Side-chain changes in a nanobody against a DUF192 domain-containing protein

The target is a DUF192 domain-containing protein from Candidatus Nanopusillus sp.

Target sequence: MKKIVYWKGLNAIFGLMFKIPKENTLYVLDIGKRKKANIHTFFCLKNLDIFLLDEKLNIVEFYKNVKPFRIIFPKKEFRYIVEGVSVSFEDIEYIRNNFKI

Starting nanobody, numbered sequentially along the chain: QVQLQESGGGSVQAGGSLRLSCVASGSISSRNPMDWYRQAPGKQRELVAGIYSDGITDYGDFVKGRFTISRDNAKNTVYLQMDSLKPEDTAVYYCAAIVVRGRFVVEVYWGHGTQVTVSS

The two are predicted to dock like this:
Amino acid sequence: MKKIVYWKGLNAIFGLMFKIPKENTLYVLDIGKRKKANIHTFFCLKNLDIFLLDEKLNIVEFYKNVKPFRIIFPKKEFRYIVEGVSVSFEDIEYIRNNFKI
Amino acid sequence: QVQLQESGGGSVQAGGSLRLSCVASGSISSRNPMDWYRQAPGKQRELVAGIYSDGITDYGDFVKGRFTISRDNAKNTVYLQMDSLKPEDTAVYYCAAIVVRGRFVVEVYWGHGTQVTVSS
Repeated sequence: MKKIVYWKGLNAIFGLMFKIPKENTLYVLDIGKRKKANIHTFFCLKNLDIFLLDEKLNIVEFYKNVKPFRIIFPKKEFRYIVEGVSVSFEDIEYIRNNFKI
Repeated sequence: QVQLQESGGGSVQAGGSLRLSCVASGSISSRNPMDWYRQAPGKQRELVAGIYSDGITDYGDFVKGRFTISRDNAKNTVYLQMDSLKPEDTAVYYCAAIVVRGRFVVEVYWGHGTQVTVSS
């Protein structure tokens, strides 16, 4: 069972930048509104699995094993970023069932 | 206004070397995150090398120690030293300056590109 860490405001803007992610933790970044934006991993300290979710917590895009110092170029709008060293589709379902916002 | 000017491209034989330069001007400087990308015909643009605010560098997997990124902030210039060139390195090389806010890319400024051609 993985821990869920929920971030909004400045914490969601920075995410795991400059942070060492815990291996059994899911980091949910609530960016407050749907937007389409490019995302980078500059100064992220580990390879990350990155899932982009809509307002209903459905997966719209995902990127596995993204190295530090990369840019990803999403094609769709999203409301949430879920990231961590290991994030699976089952983890997203776990978030959907247990996420309180 | 932001301008990035690449130079140093050209034709070389396999095994040769080239040094690319990228001079930044306007409201952006070589102290911003700076990447080199390349694009060969029919292929997607791919990361070659990047240099970041505290001097940290990173490279695309295909580089395998053959290229070195560096910068001279006094000249507002980023360099890509390319050694042991192979025909598969043939591409247009682009300098990019990246403006960020946290994990989000606010803007990417691209240079015009410089052609590198490696003959076997």

The structures were computed, so every effect on binding described here is a prediction rather than a measurement.

The first mutant had isoleucine in place of Val100 in the nanobody's CDR3, and the modelled interface deteriorated. Both side chains rested against the target's His40 and Phe42, so the extra carbon found no new partner, and the contacts did not explain the loss. The starting design remained the incumbent.

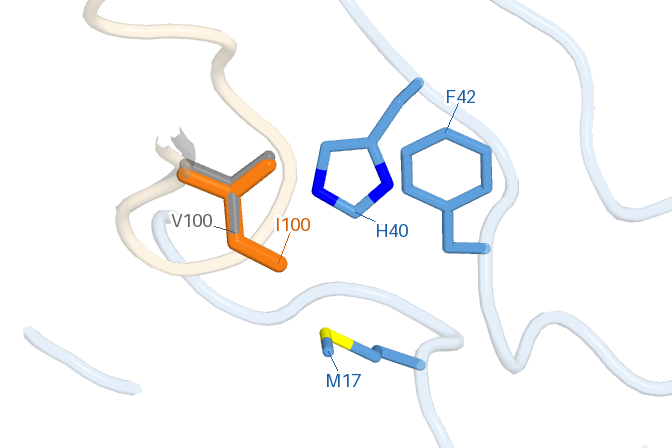
Isoleucine in place of Val100 near the target's Met17, His40 and Phe42, with the old side chain gray, the new one orange and target residues blue. Dashes in these pictures mark polar contacts in a single prediction; the description keeps to bonds found in a majority of the models.

With glutamate in place of Asp35 in CDR1, predicted affinity was higher. Aspartate had only grazed the target's Ile71, while glutamate also brushed Phe42 and Phe69, suggesting that extra reach helped. Elsewhere, the binder's Arg103 gained contact with target Ile13, and its Tyr52 lost target Phe43. This mutant became the incumbent.

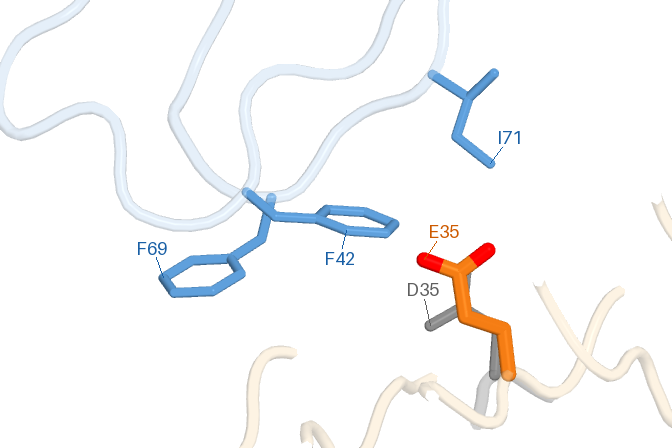
Glutamate in place of Asp35, with target Phe42, Phe69 and Ile71.

Glutamate in place of Tyr52 in CDR2 made the modelled interaction much weaker. Tyrosine had lain against the target's Phe42 and Phe69. Glutamate kept both, touched Phe43 and hydrogen-bonded to its backbone, but that probably could not repay losing a ring and putting a charge among phenylalanines.

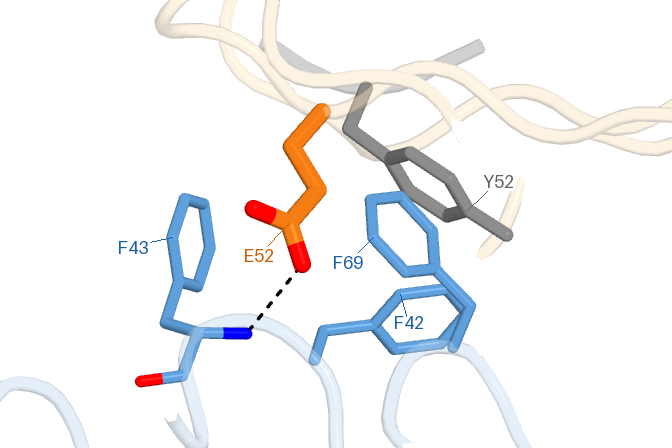
Glutamate in place of Tyr52, with target Phe42, Phe43 and Phe69.

Tyrosine in place of Arg103 in CDR3 had a strongly negative predicted effect. Arginine had made a salt bridge with the target's Glu83, hydrogen-bonded to the backbone at Ile13 and His40, and nestled against Ile13, Phe14, Met17 and Cys44. The mutant could not be placed reliably, plausibly because a rigid, neutral ring cannot mimic that flexible, charged arm.

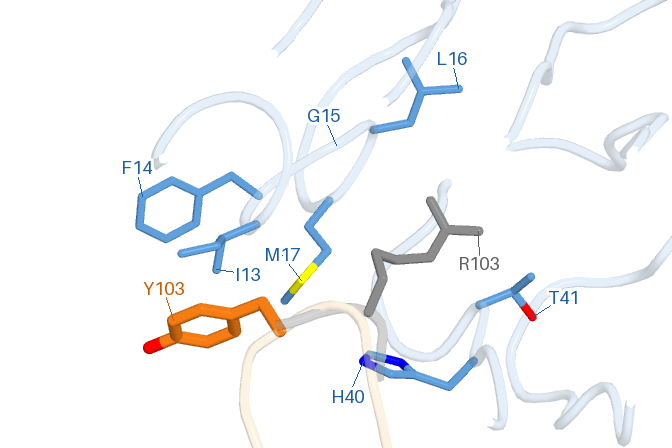
Tyrosine in place of Arg103, with target residues Ile13 through Met17, His40 and Thr41.

A mutant with arginine in place of Tyr52 was inferior by the score. Arginine traded tyrosine's packing on target Phe42 for a hydrogen bond to that residue's backbone, and lay against Phe43 and Phe69. Its flat, cationic end can stack on aromatic rings, which may be why it cost less than glutamate.

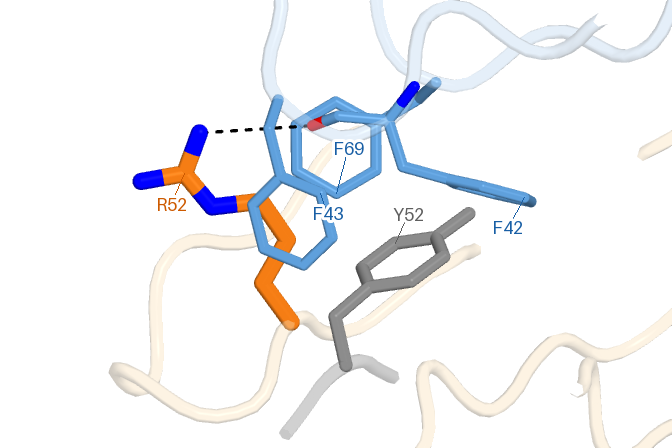
Arginine in place of Tyr52, with target Phe42, Phe43 and Phe69.

The next mutant combined glutamine in place of Asp54, glycine in place of Asp58, aspartate in place of Phe104 and isoleucine in place of Val105. Predicted affinity was far lower, and no dependable pose emerged. In the incumbent, Asp54 touched target Phe43, Asp58 paired with Arg70, and Val105 hydrogen-bonded backbone to backbone with Asn38. Phe104 sat among the target's Ile13, Ile31, Ala37, Ile39 and Ile81. A carboxylate in that greasy pocket was a likely problem, though no change was isolated.

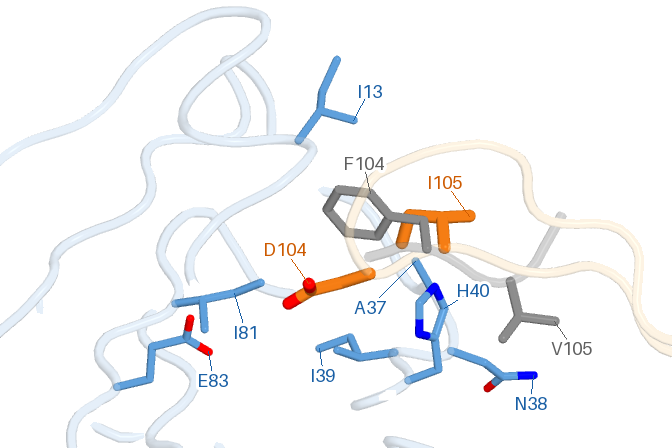
Aspartate in place of Phe104 and isoleucine in place of Val105, laid onto the earlier design's pose near target Ile13, Ala37, Asn38, Ile39 and Ile81.

Glutamate in place of Tyr52, threonine in place of Ser53, methionine in place of Asp54 and leucine in place of Arg103 together made the modelled interface deteriorate sharply. The binding pose became uncertain. The CDR2 changes all fell beside the target's phenylalanines, and leucine could not supply the salt bridge to its Glu83. Glu52 had already been costly alone, but the blame could not be apportioned.

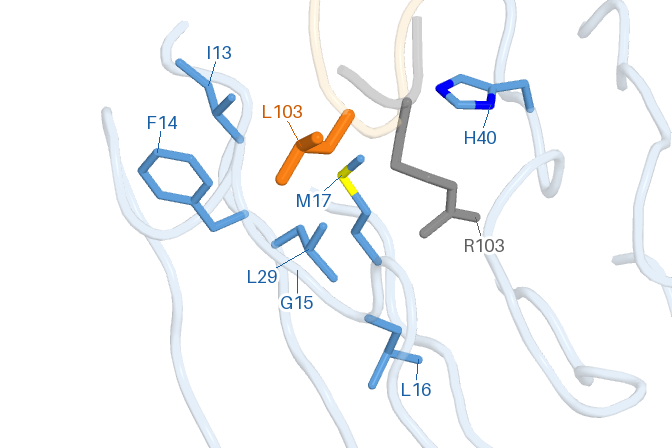
Leucine in place of Arg103, with target residues Ile13 through Met17, Leu29 and His40.

For aspartate in place of Gly102 in CDR3, the predicted effect was heavily negative. The backbone hydrogen bond to target His40 survived, the new side chain met target Ile13, and the binder's Phe104 picked up target Phe78. Those contacts did not account for the drop. The loop may need a backbone shape that glycine adopts most easily.

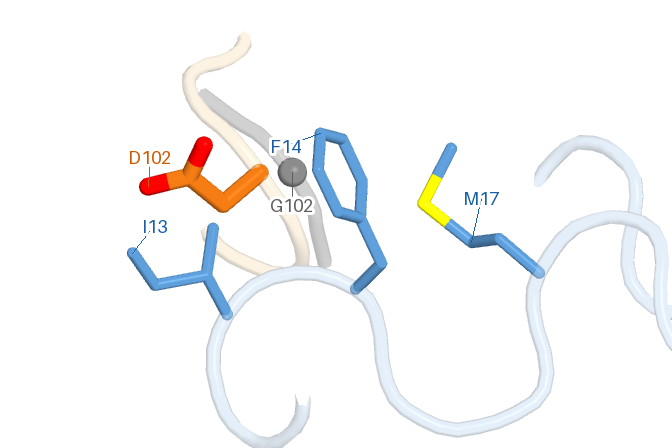
Aspartate in place of Gly102, with target Ile13, Phe14 and Met17.

Another mutant carried methionine in place of Tyr52, tryptophan in place of Ser53, leucine in place of Val100 and isoleucine in place of Arg101, and it was far inferior by the score. Met52 touched the target's Phe42, Phe43 and Phe69, and Trp53 leaned on Phe43, which serine had only skimmed. Positions 100 and 101 kept their partners. Losing the tyrosine ring may have contributed, but the contacts revealed no clear cause.

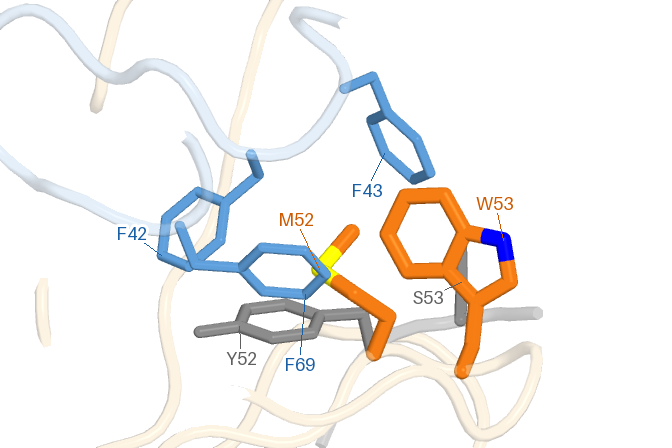
Methionine in place of Tyr52 and tryptophan in place of Ser53, with target Phe42, Phe43 and Phe69.

The modelled interaction got weaker with histidine in place of Val105 in CDR3. Valine had shared a backbone hydrogen bond with target Asn38 and fitted against Asn38, His40 and Ile71, whereas histidine touched only Ile13. The binder's Val106 took over the packing on Asn38 and His40, and its Phe104 left Ala37 and Ile39 for Ala12. The loop appeared to have slipped out of register.

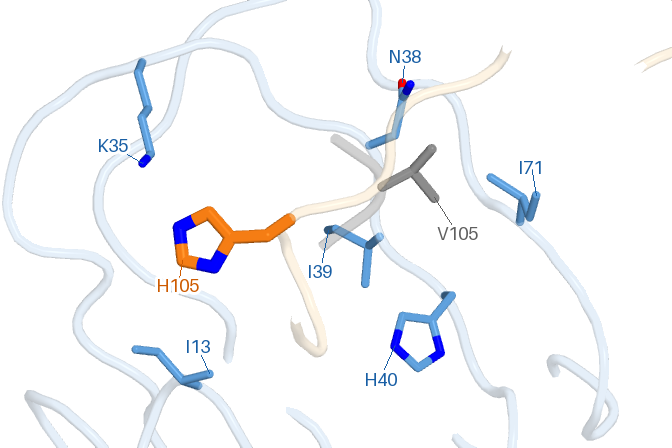
Histidine in place of Val105, with target Ile13, Asn38, His40 and Ile71.

Asparagine in place of Arg103 left predicted affinity much lower, with no trustworthy pose. Short and neutral, asparagine presumably could neither span arginine's site nor pair with the target's Glu83.

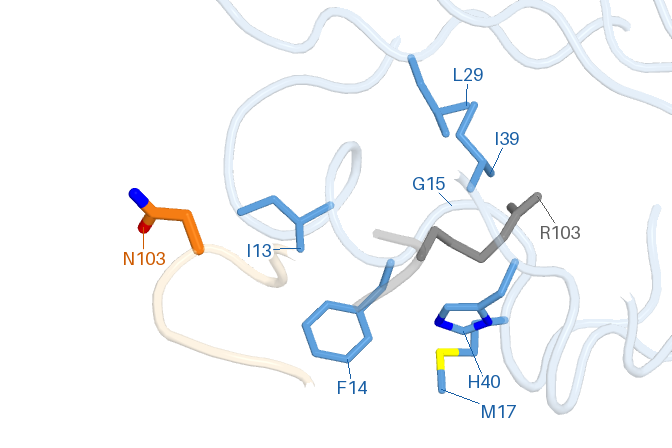
Asparagine in place of Arg103, laid onto the earlier design's pose near target Ile13, Phe14, Met17 and His40.

With glutamine in place of Arg103, the modelled interface deteriorated badly. Glutamine retained backbone hydrogen bonds with target Ile13 and His40, but lay along Gly15, Leu16 and Met17, bonding to the Leu16 backbone. The Glu83 salt bridge was gone, and the binder's Val105 lost hold of target Asn38 and His40. Arginine's reach and charge seemed to anchor the neighbouring loop too.

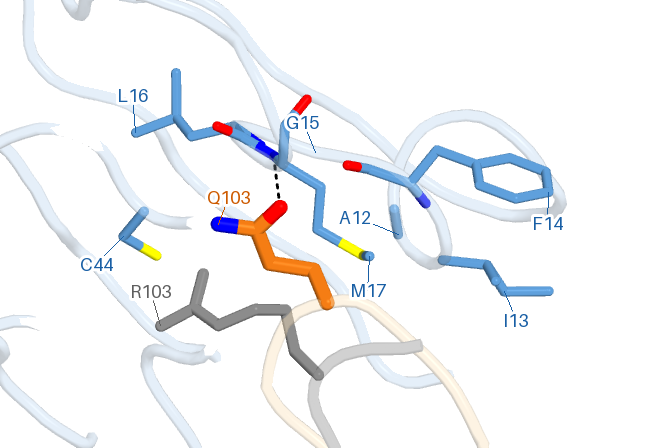
Glutamine in place of Arg103, with target residues Ala12 through Met17 and Cys44.

Leucine in place of Val99 in CDR3 had a positive predicted effect. Neither residue touched the target consistently, although the binder's Tyr52 regained target Phe43. Any benefit was probably indirect, perhaps through packing within the nanobody. Leu99 joined Glu35 in the incumbent.

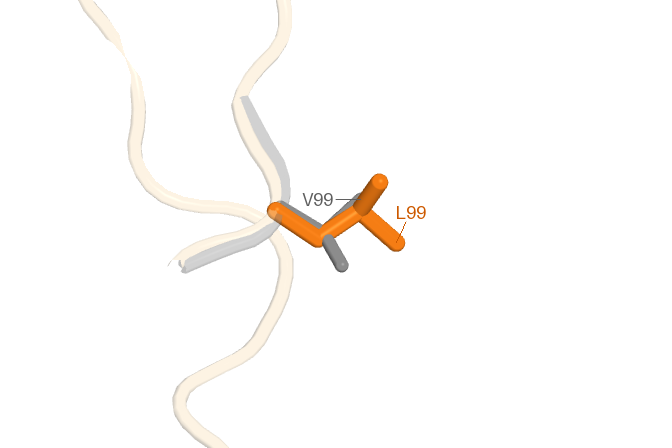
Leucine in place of Val99, with no target residue close enough to be drawn.

A mutant with threonine in place of Asn32 in CDR1 was superior by the score and became the incumbent. Neither side chain made lasting contact with the target, and the only contact difference was that the binder's Arg103 stopped packing on target Ile13. That left the gain unexplained.

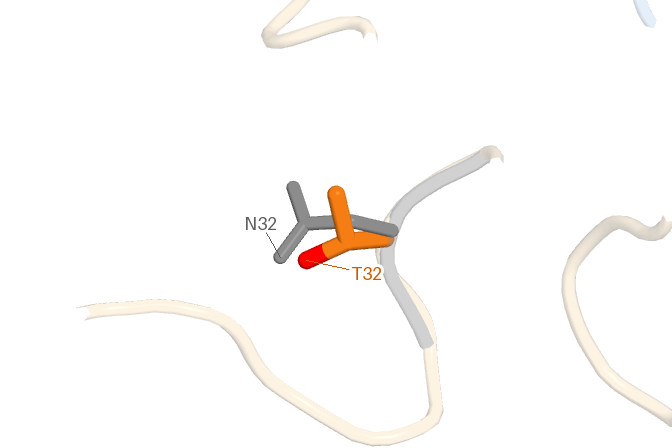
Threonine in place of Asn32, with no target residue near enough to be shown.

Phenylalanine in place of Glu35 made the modelled interaction far weaker. The ring pressed on the target's Phe42 and Phe69, which glutamate had only brushed, but the binder's Val105 lost target Ile71. Although glutamate had beaten the shorter aspartate here, a bulky ring may have crowded the interface.

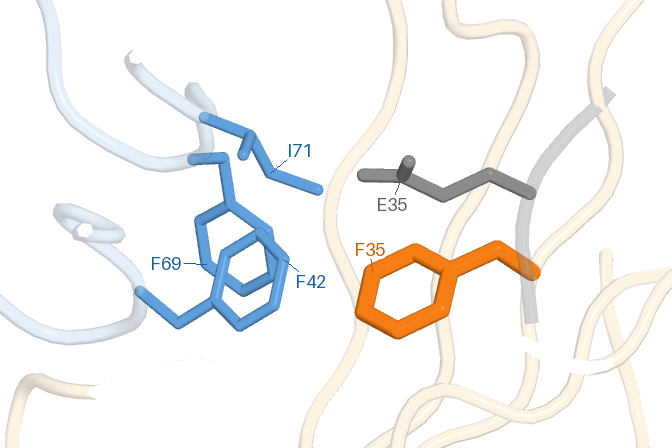
Phenylalanine in place of Glu35, with target Phe42, Phe69 and Ile71.

Predicted affinity was much lower with leucine in place of Tyr52. Leucine touched the same target residues, Phe42, Phe43 and Phe69, while the binder's Ile56 lost Phe43. Since a nonpolar replacement fared poorly as well as the charged ones, tyrosine's flat aromatic shape probably mattered beyond simple hydrophobicity.

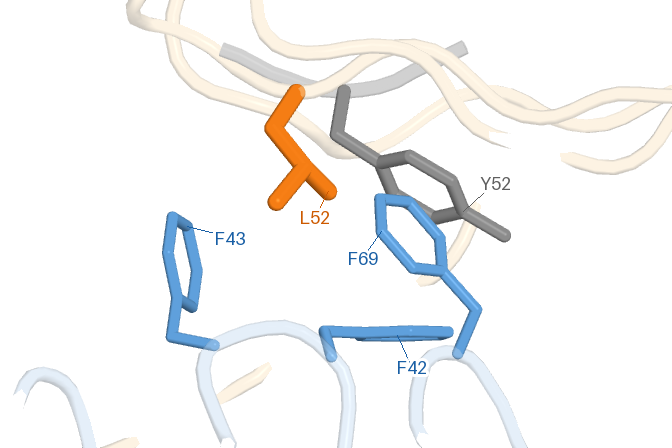
Leucine in place of Tyr52, with target Phe42, Phe43 and Phe69.

The next mutant had lysine in place of Ser53, serine in place of Asp58, isoleucine in place of Val100 and glutamine in place of Glu107, and the modelled interface improved. Lys53 reached the target's Phe18 and Phe43. Ser58 stayed on target Phe69 and exchanged the salt bridge with Arg70 for a hydrogen bond, while Arg70 gained a salt bridge with the binder's Asp61 and a hydrogen bond with its Tyr59 backbone. Ile100 kept valine's partners, and Gln107 had no regular contact. All were carried forward, though none could be credited individually, and Ile100 alone had been unfavorable earlier.

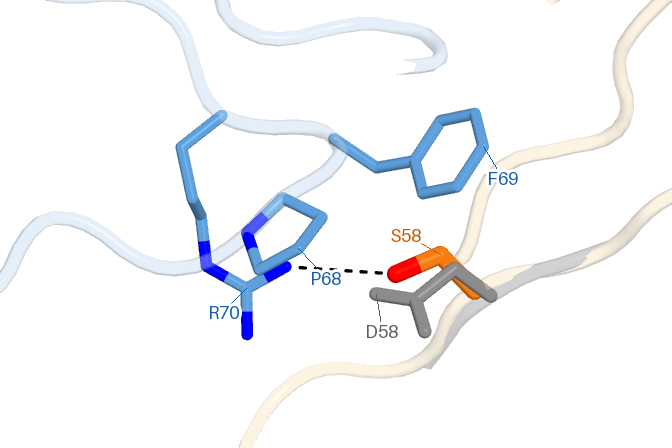
Serine in place of Asp58, with target Pro68, Phe69 and Arg70.

Aspartate in place of Glu35, valine in place of Ile100, aspartate in place of Val106 and glutamate in place of Gln107 together had a negative predicted effect. Asp35 gave up packing on target Phe42 and only grazed Ile71, consistent with the earlier preference for glutamate. Val100 kept its partners, and positions 106 and 107 stayed clear of the target. The binder's Arg101 came near the like-charged target Lys35, and its Phe104 and Val105 lost target Phe78 and Ile71, respectively. No single cause was isolated.

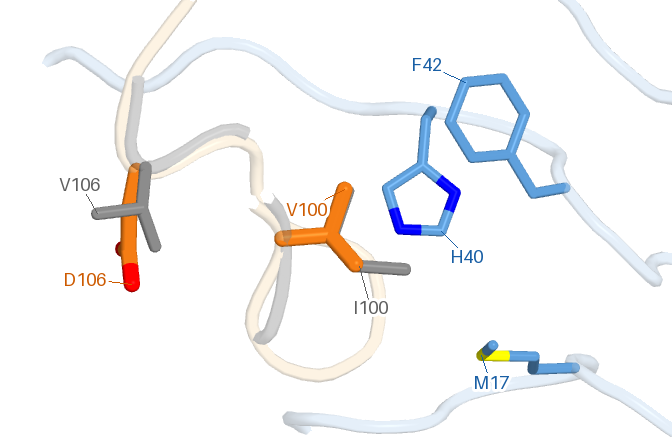
Valine in place of Ile100 and aspartate in place of Val106, with target Met17, His40 and Phe42.

With arginine in place of Gly102, the modelled interaction got drastically weaker. Glycine's backbone had hydrogen-bonded to target His40, but the mutant had no reliable pose. Side chains of both charges had now been costly here, pointing to a need for space or backbone flexibility.

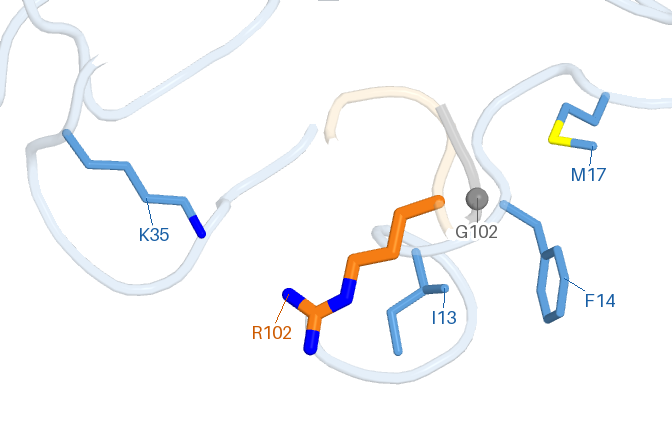
Arginine in place of Gly102, with target Ile13, Phe14, Met17 and Lys35.

The best design overall carried Thr32, Glu35, Lys53, Ser58, Leu99, Ile100 and Gln107. It was far superior to the start by the score, and its interface was predicted with confidence.

Final sequence: QVQLQESGGGSVQAGGSLRLSCVASGSISSRTPMEWYRQAPGKQRELVAGIYKDGITSYGDFVKGRFTISRDNAKNTVYLQMDSLKPEDTAVYYCAAILIRGRFVVQVYWGHGTQVTVSS

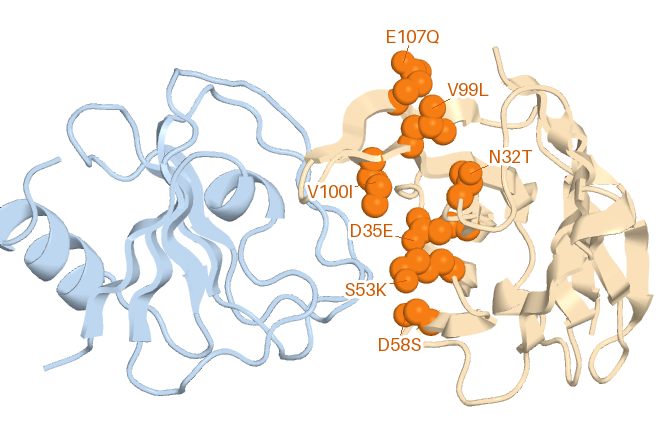
The whole final complex, with the target pale blue, the binder pale orange and side chains that differ from the start as orange spheres.

For this target, the predictions favored an intact CDR3 anchor. That meant glycine at binder position 102, arginine at 103 to pair with target Glu83, and valine at 105 against target Asn38, His40 and Ile71. Binder Phe104 filled the pocket around target Ile31, Ile39 and Ile81, suggesting a need for a large hydrophobic side chain, although it was never changed alone.

At the target's Phe42, Phe43 and Phe69, the models preferred tyrosine at binder position 52 and glutamate at 35, alongside packing from the binder's Pro33, Ile56, Ile98 and Ile100. Binder Lys53 near target Phe18 and Ser58 near target Arg70 were supported only as part of a group, while Thr32 and Leu99 helped without steady target contact. The predictions argued against replacing the binder's Tyr52, Gly102 or Arg103, putting a ring at 35 or 105, and assuming that more contacts would mean a better design.